# A minibinder against a bacterial transcriptional repressor

The target is a bacterial transcriptional repressor, or possibly one domain of it. The site lies toward its C-terminal end, on a set of strands and their neighbouring loops. All structures and outcomes here are computed predictions, and none has been measured in an assay.

Target sequence: MRRGIVKPENVKETTQLGQRQTRQRDAVLSVISEASGPLSVPEIHQRATEKQIGIGIATIYRTLKLLQENAQIHAVILPSGESRFEPARLGHHEHFQCRKCSQVFDIHACPLNLPRNTTLEGGFVVEDHELTLYGTCPTCVA

Starting binder, 70 residues: GDDDDANRLYIEPTVDGNILTIRVTFDGETEASVVRARLRDNTVTARARVRLPDGIEILVVLRLRLRRLR

The two are predicted to dock like this:
Amino acid sequence: MRRGIVKPENVKETTQLGQRQTRQRDAVLSVISEASGPLSVPEIHQRATEKQIGIGIATIYRTLKLLQENAQIHAVILPSGESRFEPARLGHHEHFQCRKCSQVFDIHACPLNLPRNTTLEGGFVVEDHELTLYGTCPTCVA
Amino acid sequence: GDDDDANRLYIEPTVDGNILTIRVTFDGETEASVVRARLRDNTVTARARVRLPDGIEILVVLRLRLRRLR
């Protein structure tokens, strides 16, 4: 008896929670992947609701952490300090934020030639860059 | 005014000493918007405002993450 005491209820609850987390992860990733640019947590929640996916804000935060840990998404920190989330991608891309509607769009052409590991004077090495353009999107120009 | 290559934006960062300089030009223009930021820590941000002849204004924000060699 000594080593046979594993509480089956705890094992079943852990397995059921893990399966639920997997489905929630897929739902959040789907919302993020269908977007034309990185999404905030409120935007993720709104789009999930529009797809009739019943997922709460707190669960979205936890799911985003898991997706980041699995390298399926990464956070985009806008110059305002606001975080948005997009799929992890192999290629580099930039962002455009509309000043009127605040929506963020992906830009796939990089006008900046500053590759990772470029050494700058003063003993600095470029680990990464983020370029954000601000203007008025086509919808808001009308 | 977005014929051939009129929609190209060029961003040229240069470093001189501890100063990051960003030059931003729109294709077909001779004048650049220039802004400078000091390189000091793990993150530096430079902002350049570009005003096109037809009144369109674009703000360019470049954020670098850096690592010190020593």

In the starting model, the binder's fifth strand runs antiparallel to the target, with backbone hydrogen bonds extending from binder L59 and target Y134 to binder L69 and target G123. The binder's first strand lies against several target leucines. Each mutant is compared with the parent, meaning the best design so far, and every swap is in the binder.

1. Should the binder carry L69→R, its predicted affinity holds about steady. In the loop after the fifth strand, leucine forms a backbone hydrogen bond with target G123 and rests against G123 and V125. Arginine does the same. The bond needs no particular side chain, and arginine's aliphatic stem can plausibly stand in for leucine. The parent is unchanged.

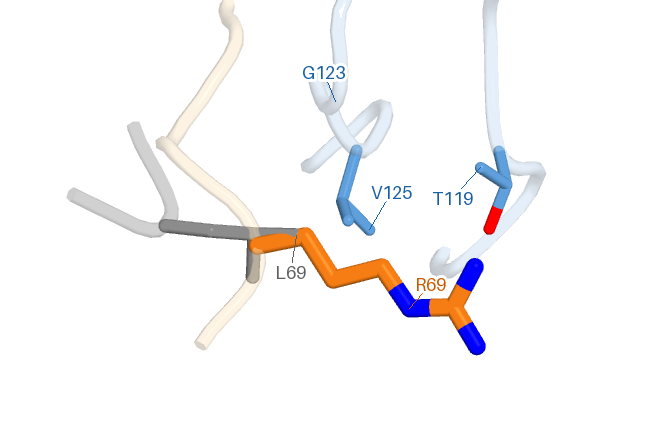
L69→R beside target T119, G123 and V125, with the old side chain gray, the new one orange and the target's residues blue. Only one of the repeated predictions is pictured each time, with dashes for its possible hydrogen bonds; the discussion ignores those that don't recur across predictions.

2. Under D16→E + I58→K, predicted affinity moves downward. On the first strand, D16 sits near the like charge of target E121, while glutamate there makes no lasting contact. On the fifth strand, I58 only grazes target Y134, and lysine lies against target F96 instead. A charge beside this nonpolar ring may cost more than any relief from repulsion, but the two effects cannot be separated. Neither swap is kept.

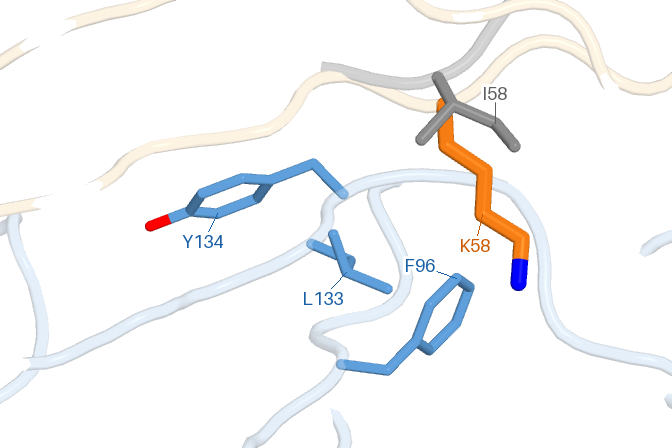
I58→K with target F96, L133 and Y134.

3. The I58→M mutant, modelled with the target, seems to bind about as well as the parent. Methionine trades isoleucine's glancing touch on target Y134 for contact with target L133. A flexible, nonpolar side chain suits that neighbour, yet the new contact brings no clear advantage, and I58 stays.

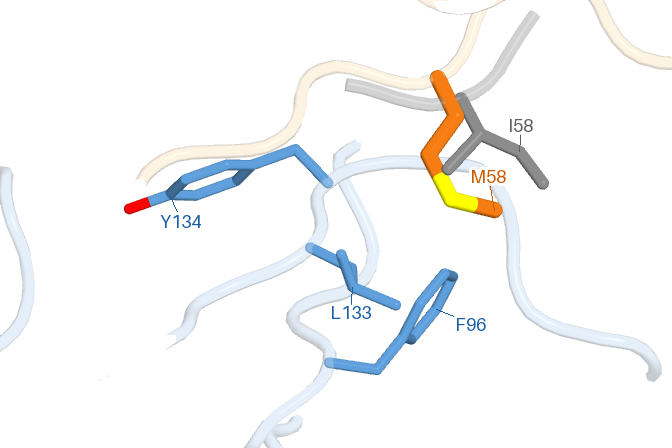
I58→M with target F96, L133 and Y134.

4. Predicted binding by the I58→M + V61→F mutant trails that of the parent. M58 again reaches target L133. Further along the fifth strand, V61 lies against target P79 and Y134 and hydrogen-bonds to the backbone of T132. Phenylalanine keeps P79 and the bond but loses Y134. Since I58→M alone is neutral, V61→F is the likely cause: a compact, β-branched side chain seems to fit here better than a large ring. Both swaps are dropped.

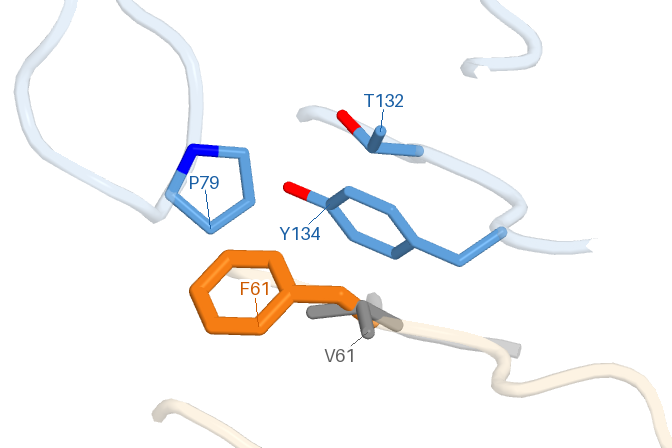
V61→F with target P79, T132 and Y134.

5. For D4→F, the prediction is enhanced binding. Aspartate in the binder's N-terminal loop has no persistent partner on the target, whereas phenylalanine settles against target L133. Binder R65 also gains contact with target E127. The likely benefit is that an idle charged residue becomes a nonpolar one able to cover hydrophobic surface. This mutant becomes the parent.

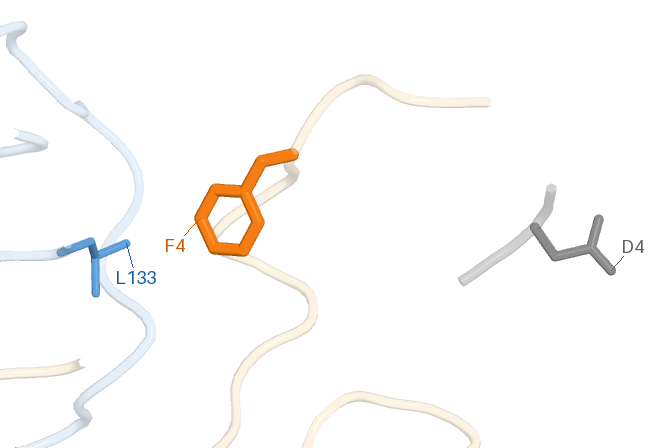
D4→F with target L133, the old binder laid onto the new pose.

6. Once L66→V is introduced, the binder is predicted to be neither clearly tighter nor weaker. Leucine, late in the fifth strand, touches target F124 and V126, while valine touches F124 and V125. Elsewhere, binder L62 picks up target H129. The smaller side chain preserves nonpolar contact with F124, which may be enough at this position. The parent keeps L66.

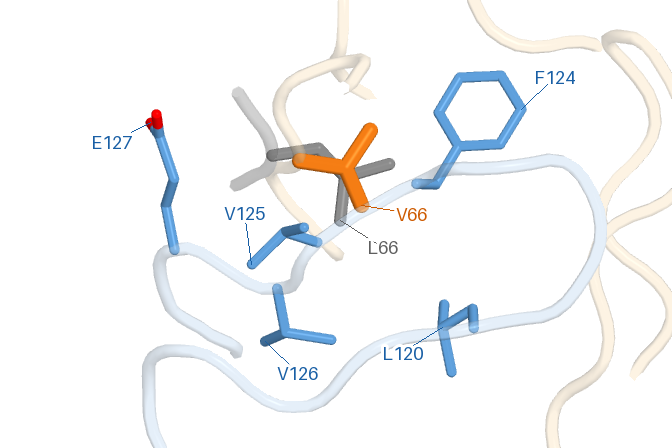
L66→V with target L120, F124, V125, V126 and E127.

7. With N7→D + L66→F, the expected affinity stays roughly level. N7, in the N-terminal loop, brushes target A109 and C110, and aspartate brushes only A109. F66 retains leucine's contacts with target F124 and V126 and extends to L120. This nonpolar patch evidently has room for a ring, though the pair yields no net gain and is not carried forward.

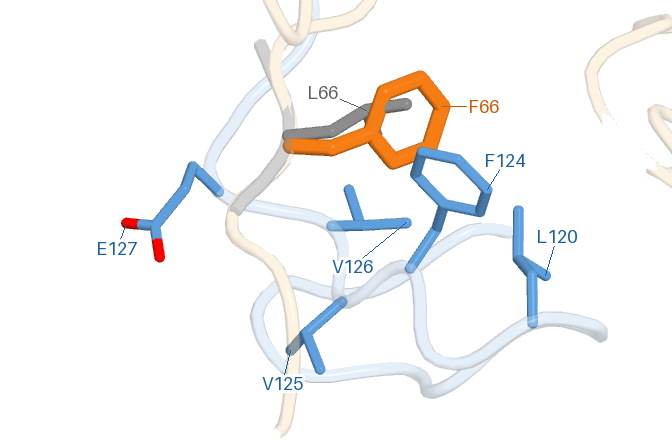
L66→F with target L120, F124, V125, V126 and E127.

8. Under L62→R, predicted affinity drops sharply. In the middle of the fifth strand, leucine nestles against target L112 and L131. Arginine loses both, instead lying against target H129 and hydrogen-bonding to it. Binder F4 gains target F96 and binder A6 gains target I107, without making up the loss. The position appears to belong to the hydrophobic core of the interface, where a hydrogen bond is poor payment for lost packing and a charge is hard to accommodate. L62 stays.

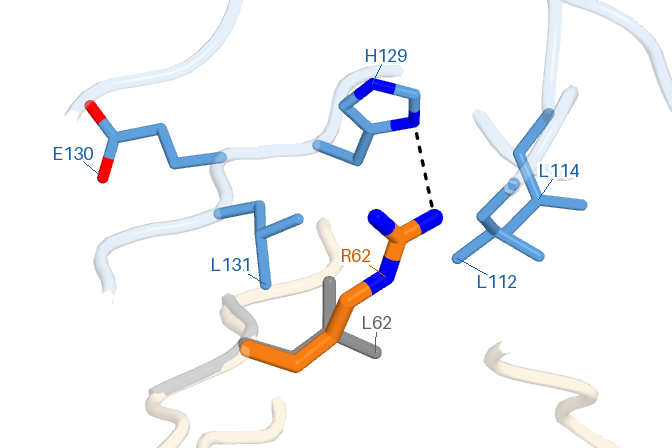
L62→R with target L112, L114, H129, E130 and L131.

9. In the modelled complex, the I11→V + L59→Y mutant appears to be a weaker binder. I11, on the first strand, touches target P111, L112 and L131, but the shorter valine reaches only L112. Tyrosine at 59, on the fifth strand, keeps leucine's backbone bond and packing with target Y134. The contacts point to position 11, where removing a carbon probably loosens the core, although neither swap is tested alone. The parent stands.

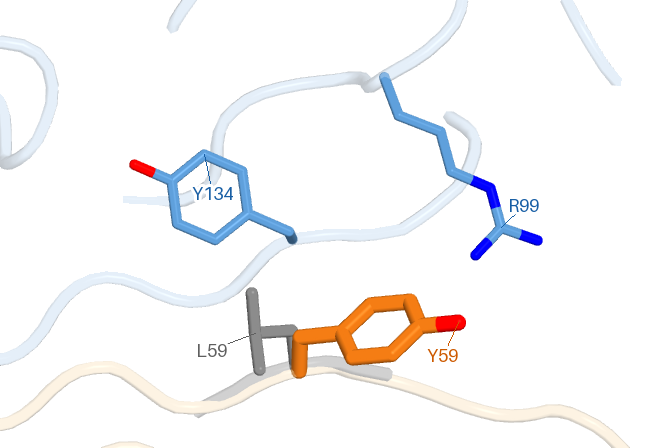
L59→Y with target R99 and Y134.

10. Predicted binding by the D3→P + L66→F mutant surpasses that of the parent. D3, in the N-terminal loop, has no stable contact, while proline tucks against target F96, F105 and C137. Its neighbour in the binder, F4, gains target F96 too. F66 here touches only target F124, giving up leucine's contact with V126. Proline's nonpolar ring suits aromatic partners and may also stiffen the loop. That is the more plausible source of the gain, given the level result for L66→F in mutant 7, but no mutant isolates it. Both swaps enter the parent.

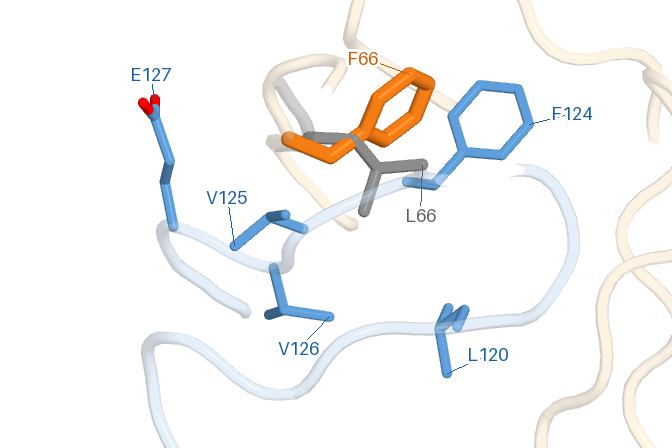
L66→F with target L120, F124, V125, V126 and E127.

11. For L59→F + R63→F, the prediction is little change in binding. Both fifth-strand positions keep their backbone bonds, to target Y134 and E130 respectively. F59 still lies against Y134 and adds target R99, while F63 replaces arginine's salt bridge to E130 with simple packing. Elsewhere, binder R65 loses its packing against target D128, and binder R67 its salt bridge to target E127. Either the new packing offsets these losses or the charge pairs contribute little. Neither swap is adopted.

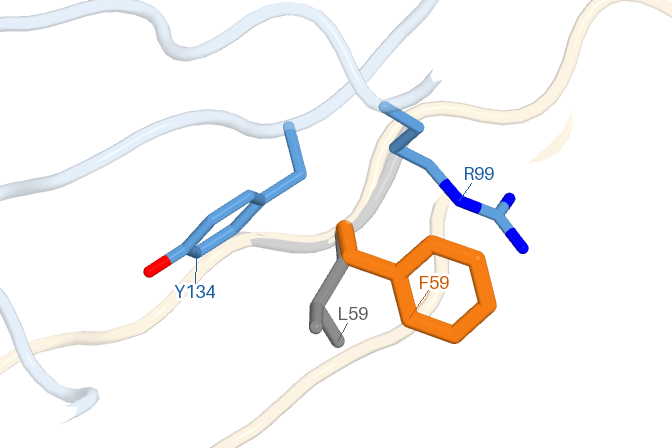
L59→F with target R99 and Y134.

12. Once L64→R is introduced, the binder is predicted to be much weaker. Leucine, on the same face of the fifth strand as L62, lies against target L114 and H129. Arginine keeps both and adds a hydrogen bond to the L114 backbone, while binder R67 loses a hydrogen bond to target N117. These contacts alone do not explain so large a fall. A reasonable inference is that a charged group pays heavily for shedding water in this largely nonpolar setting. L64 stays.

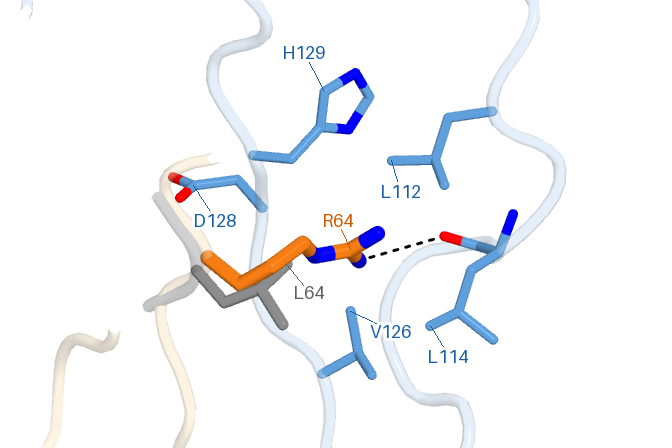
L64→R with target L112, L114, V126, D128 and H129.

13. Should the binder carry R65→Y + F66→V, its computed affinity is much as before. R65, on the fifth strand, forms salt bridges with target E127 and D128. Tyrosine gives these up but keeps the backbone bonds to both, lies against D128 and E130, and hydrogen-bonds to E130. V66 keeps target F124 and adds V125. Nearby, binder L64 shifts from target H129 to V126, and binder R67 loses its bond to target N117. Both positions seem accommodating, and the parent is retained.

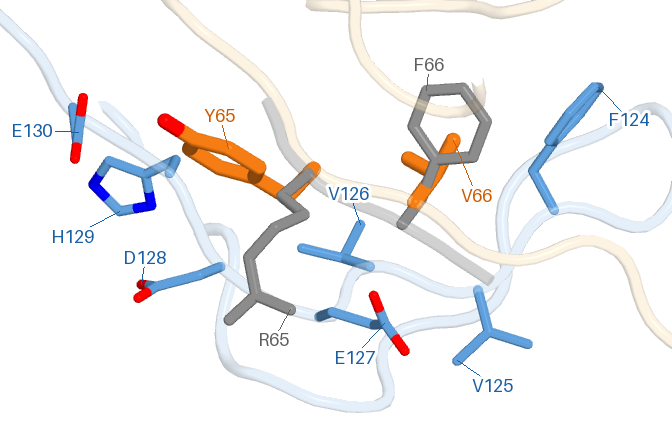
R65→Y + F66→V with target F124, V125, V126, E127, D128, H129 and E130.

14. Under R65→K, predicted affinity scarcely moves. Lysine preserves the backbone bonds to target E127 and D128 and the packing against E127, but forms neither of arginine's salt bridges. Binder R67 also loses its bridge to E127. Such charge pairs may be worth little because water solvates the separated partners well. R65 stays.

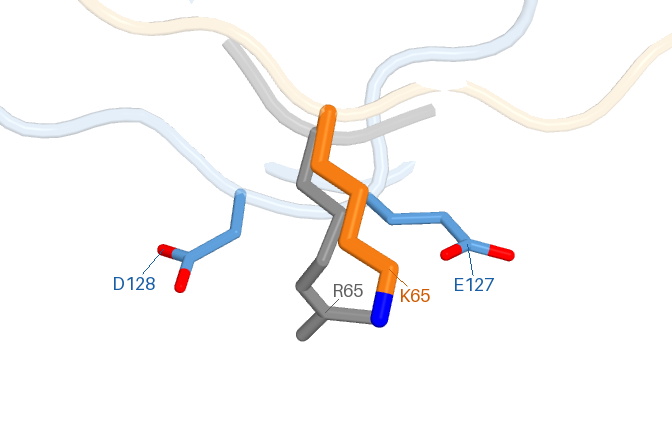
R65→K with target E127 and D128.

15. The L39→M mutant, modelled with the target, is seemingly a stronger binder. In a loop outside the pairing strand, leucine and methionine both rest against target F124. The new contacts appear elsewhere, between binder N7 and target A109 and between binder V15 and target E121. Flexible methionine may fit the aromatic ring better and let the binder settle, but the contacts do not establish the cause. This mutant becomes the parent.

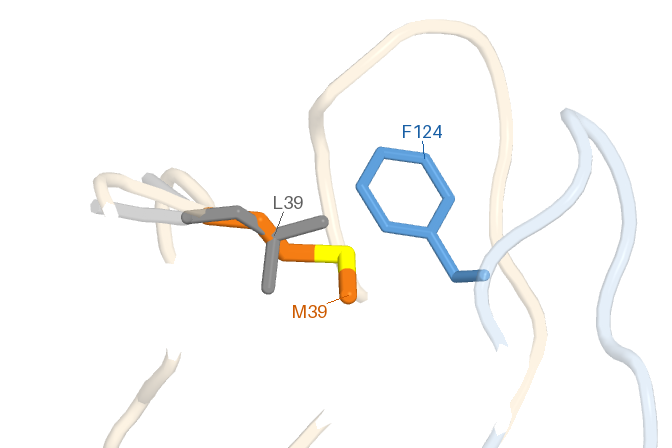
L39→M with target F124.

16. Predicted binding by the R65→N mutant resembles that of the parent. Asparagine keeps the backbone bonds to target E127 and D128. It loses the salt bridges and the packing against E127, but still touches D128 and hydrogen-bonds to it. Binder P3 gains target I107. As with tyrosine and lysine, the result suggests that the backbone pairing matters more here than the side chain. The swap is not kept.

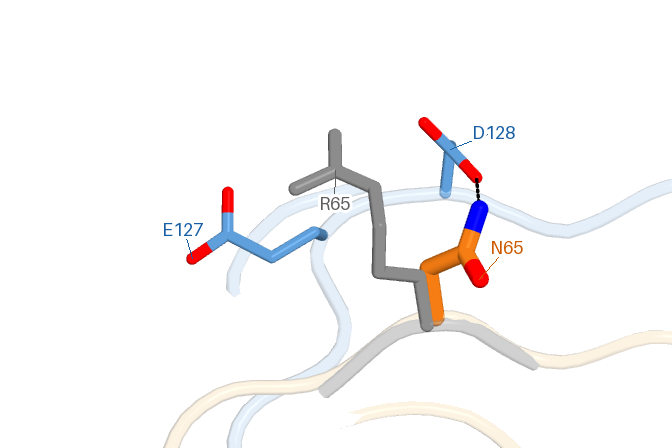
R65→N with target E127 and D128.

The best design overall is mutant 15, which carries D3→P + D4→F + L39→M + L66→F. It is predicted to bind far better than the starting binder, and its interface is modelled with confidence.

Final binder: GDPFDANRLYIEPTVDGNILTIRVTFDGETEASVVRARMRDNTVTARARVRLPDGIEILVVLRLRFRRLR

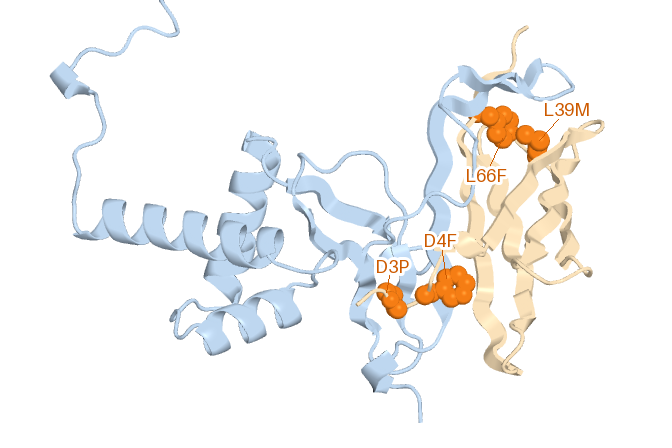
The whole final complex, with the target pale blue, the binder pale orange and the side chains that differ from the start as orange spheres.

The predictions favor a binder that pairs its strand with the target from G123 to Y134 and backs that pairing with a nonpolar core. Binder L62 and L64 should stay hydrophobic against target L112, L114, H129 and L131, since arginine at either position is heavily penalized despite forming a new hydrogen bond. With less certainty, the models favor the full reach of isoleucine at binder position 11 and compact valine over phenylalanine at 61, and they give reason for caution about lysine at 58.

At the ends of the site, the predictions favor nonpolar cover: phenylalanine at binder position 4 and probably proline at 3 for the patch around target F96, F105 and L133, and methionine at 39 against target F124. Binder position 66 accepts leucine, valine or phenylalanine. Positions 65 and 69, and apparently 59 and 63, allow other side chains while keeping their backbone bonds. Salt bridges to target E127, D128 and E130 look dispensable in these models, so the priority is to preserve the strand pairing and keep charge out of the core.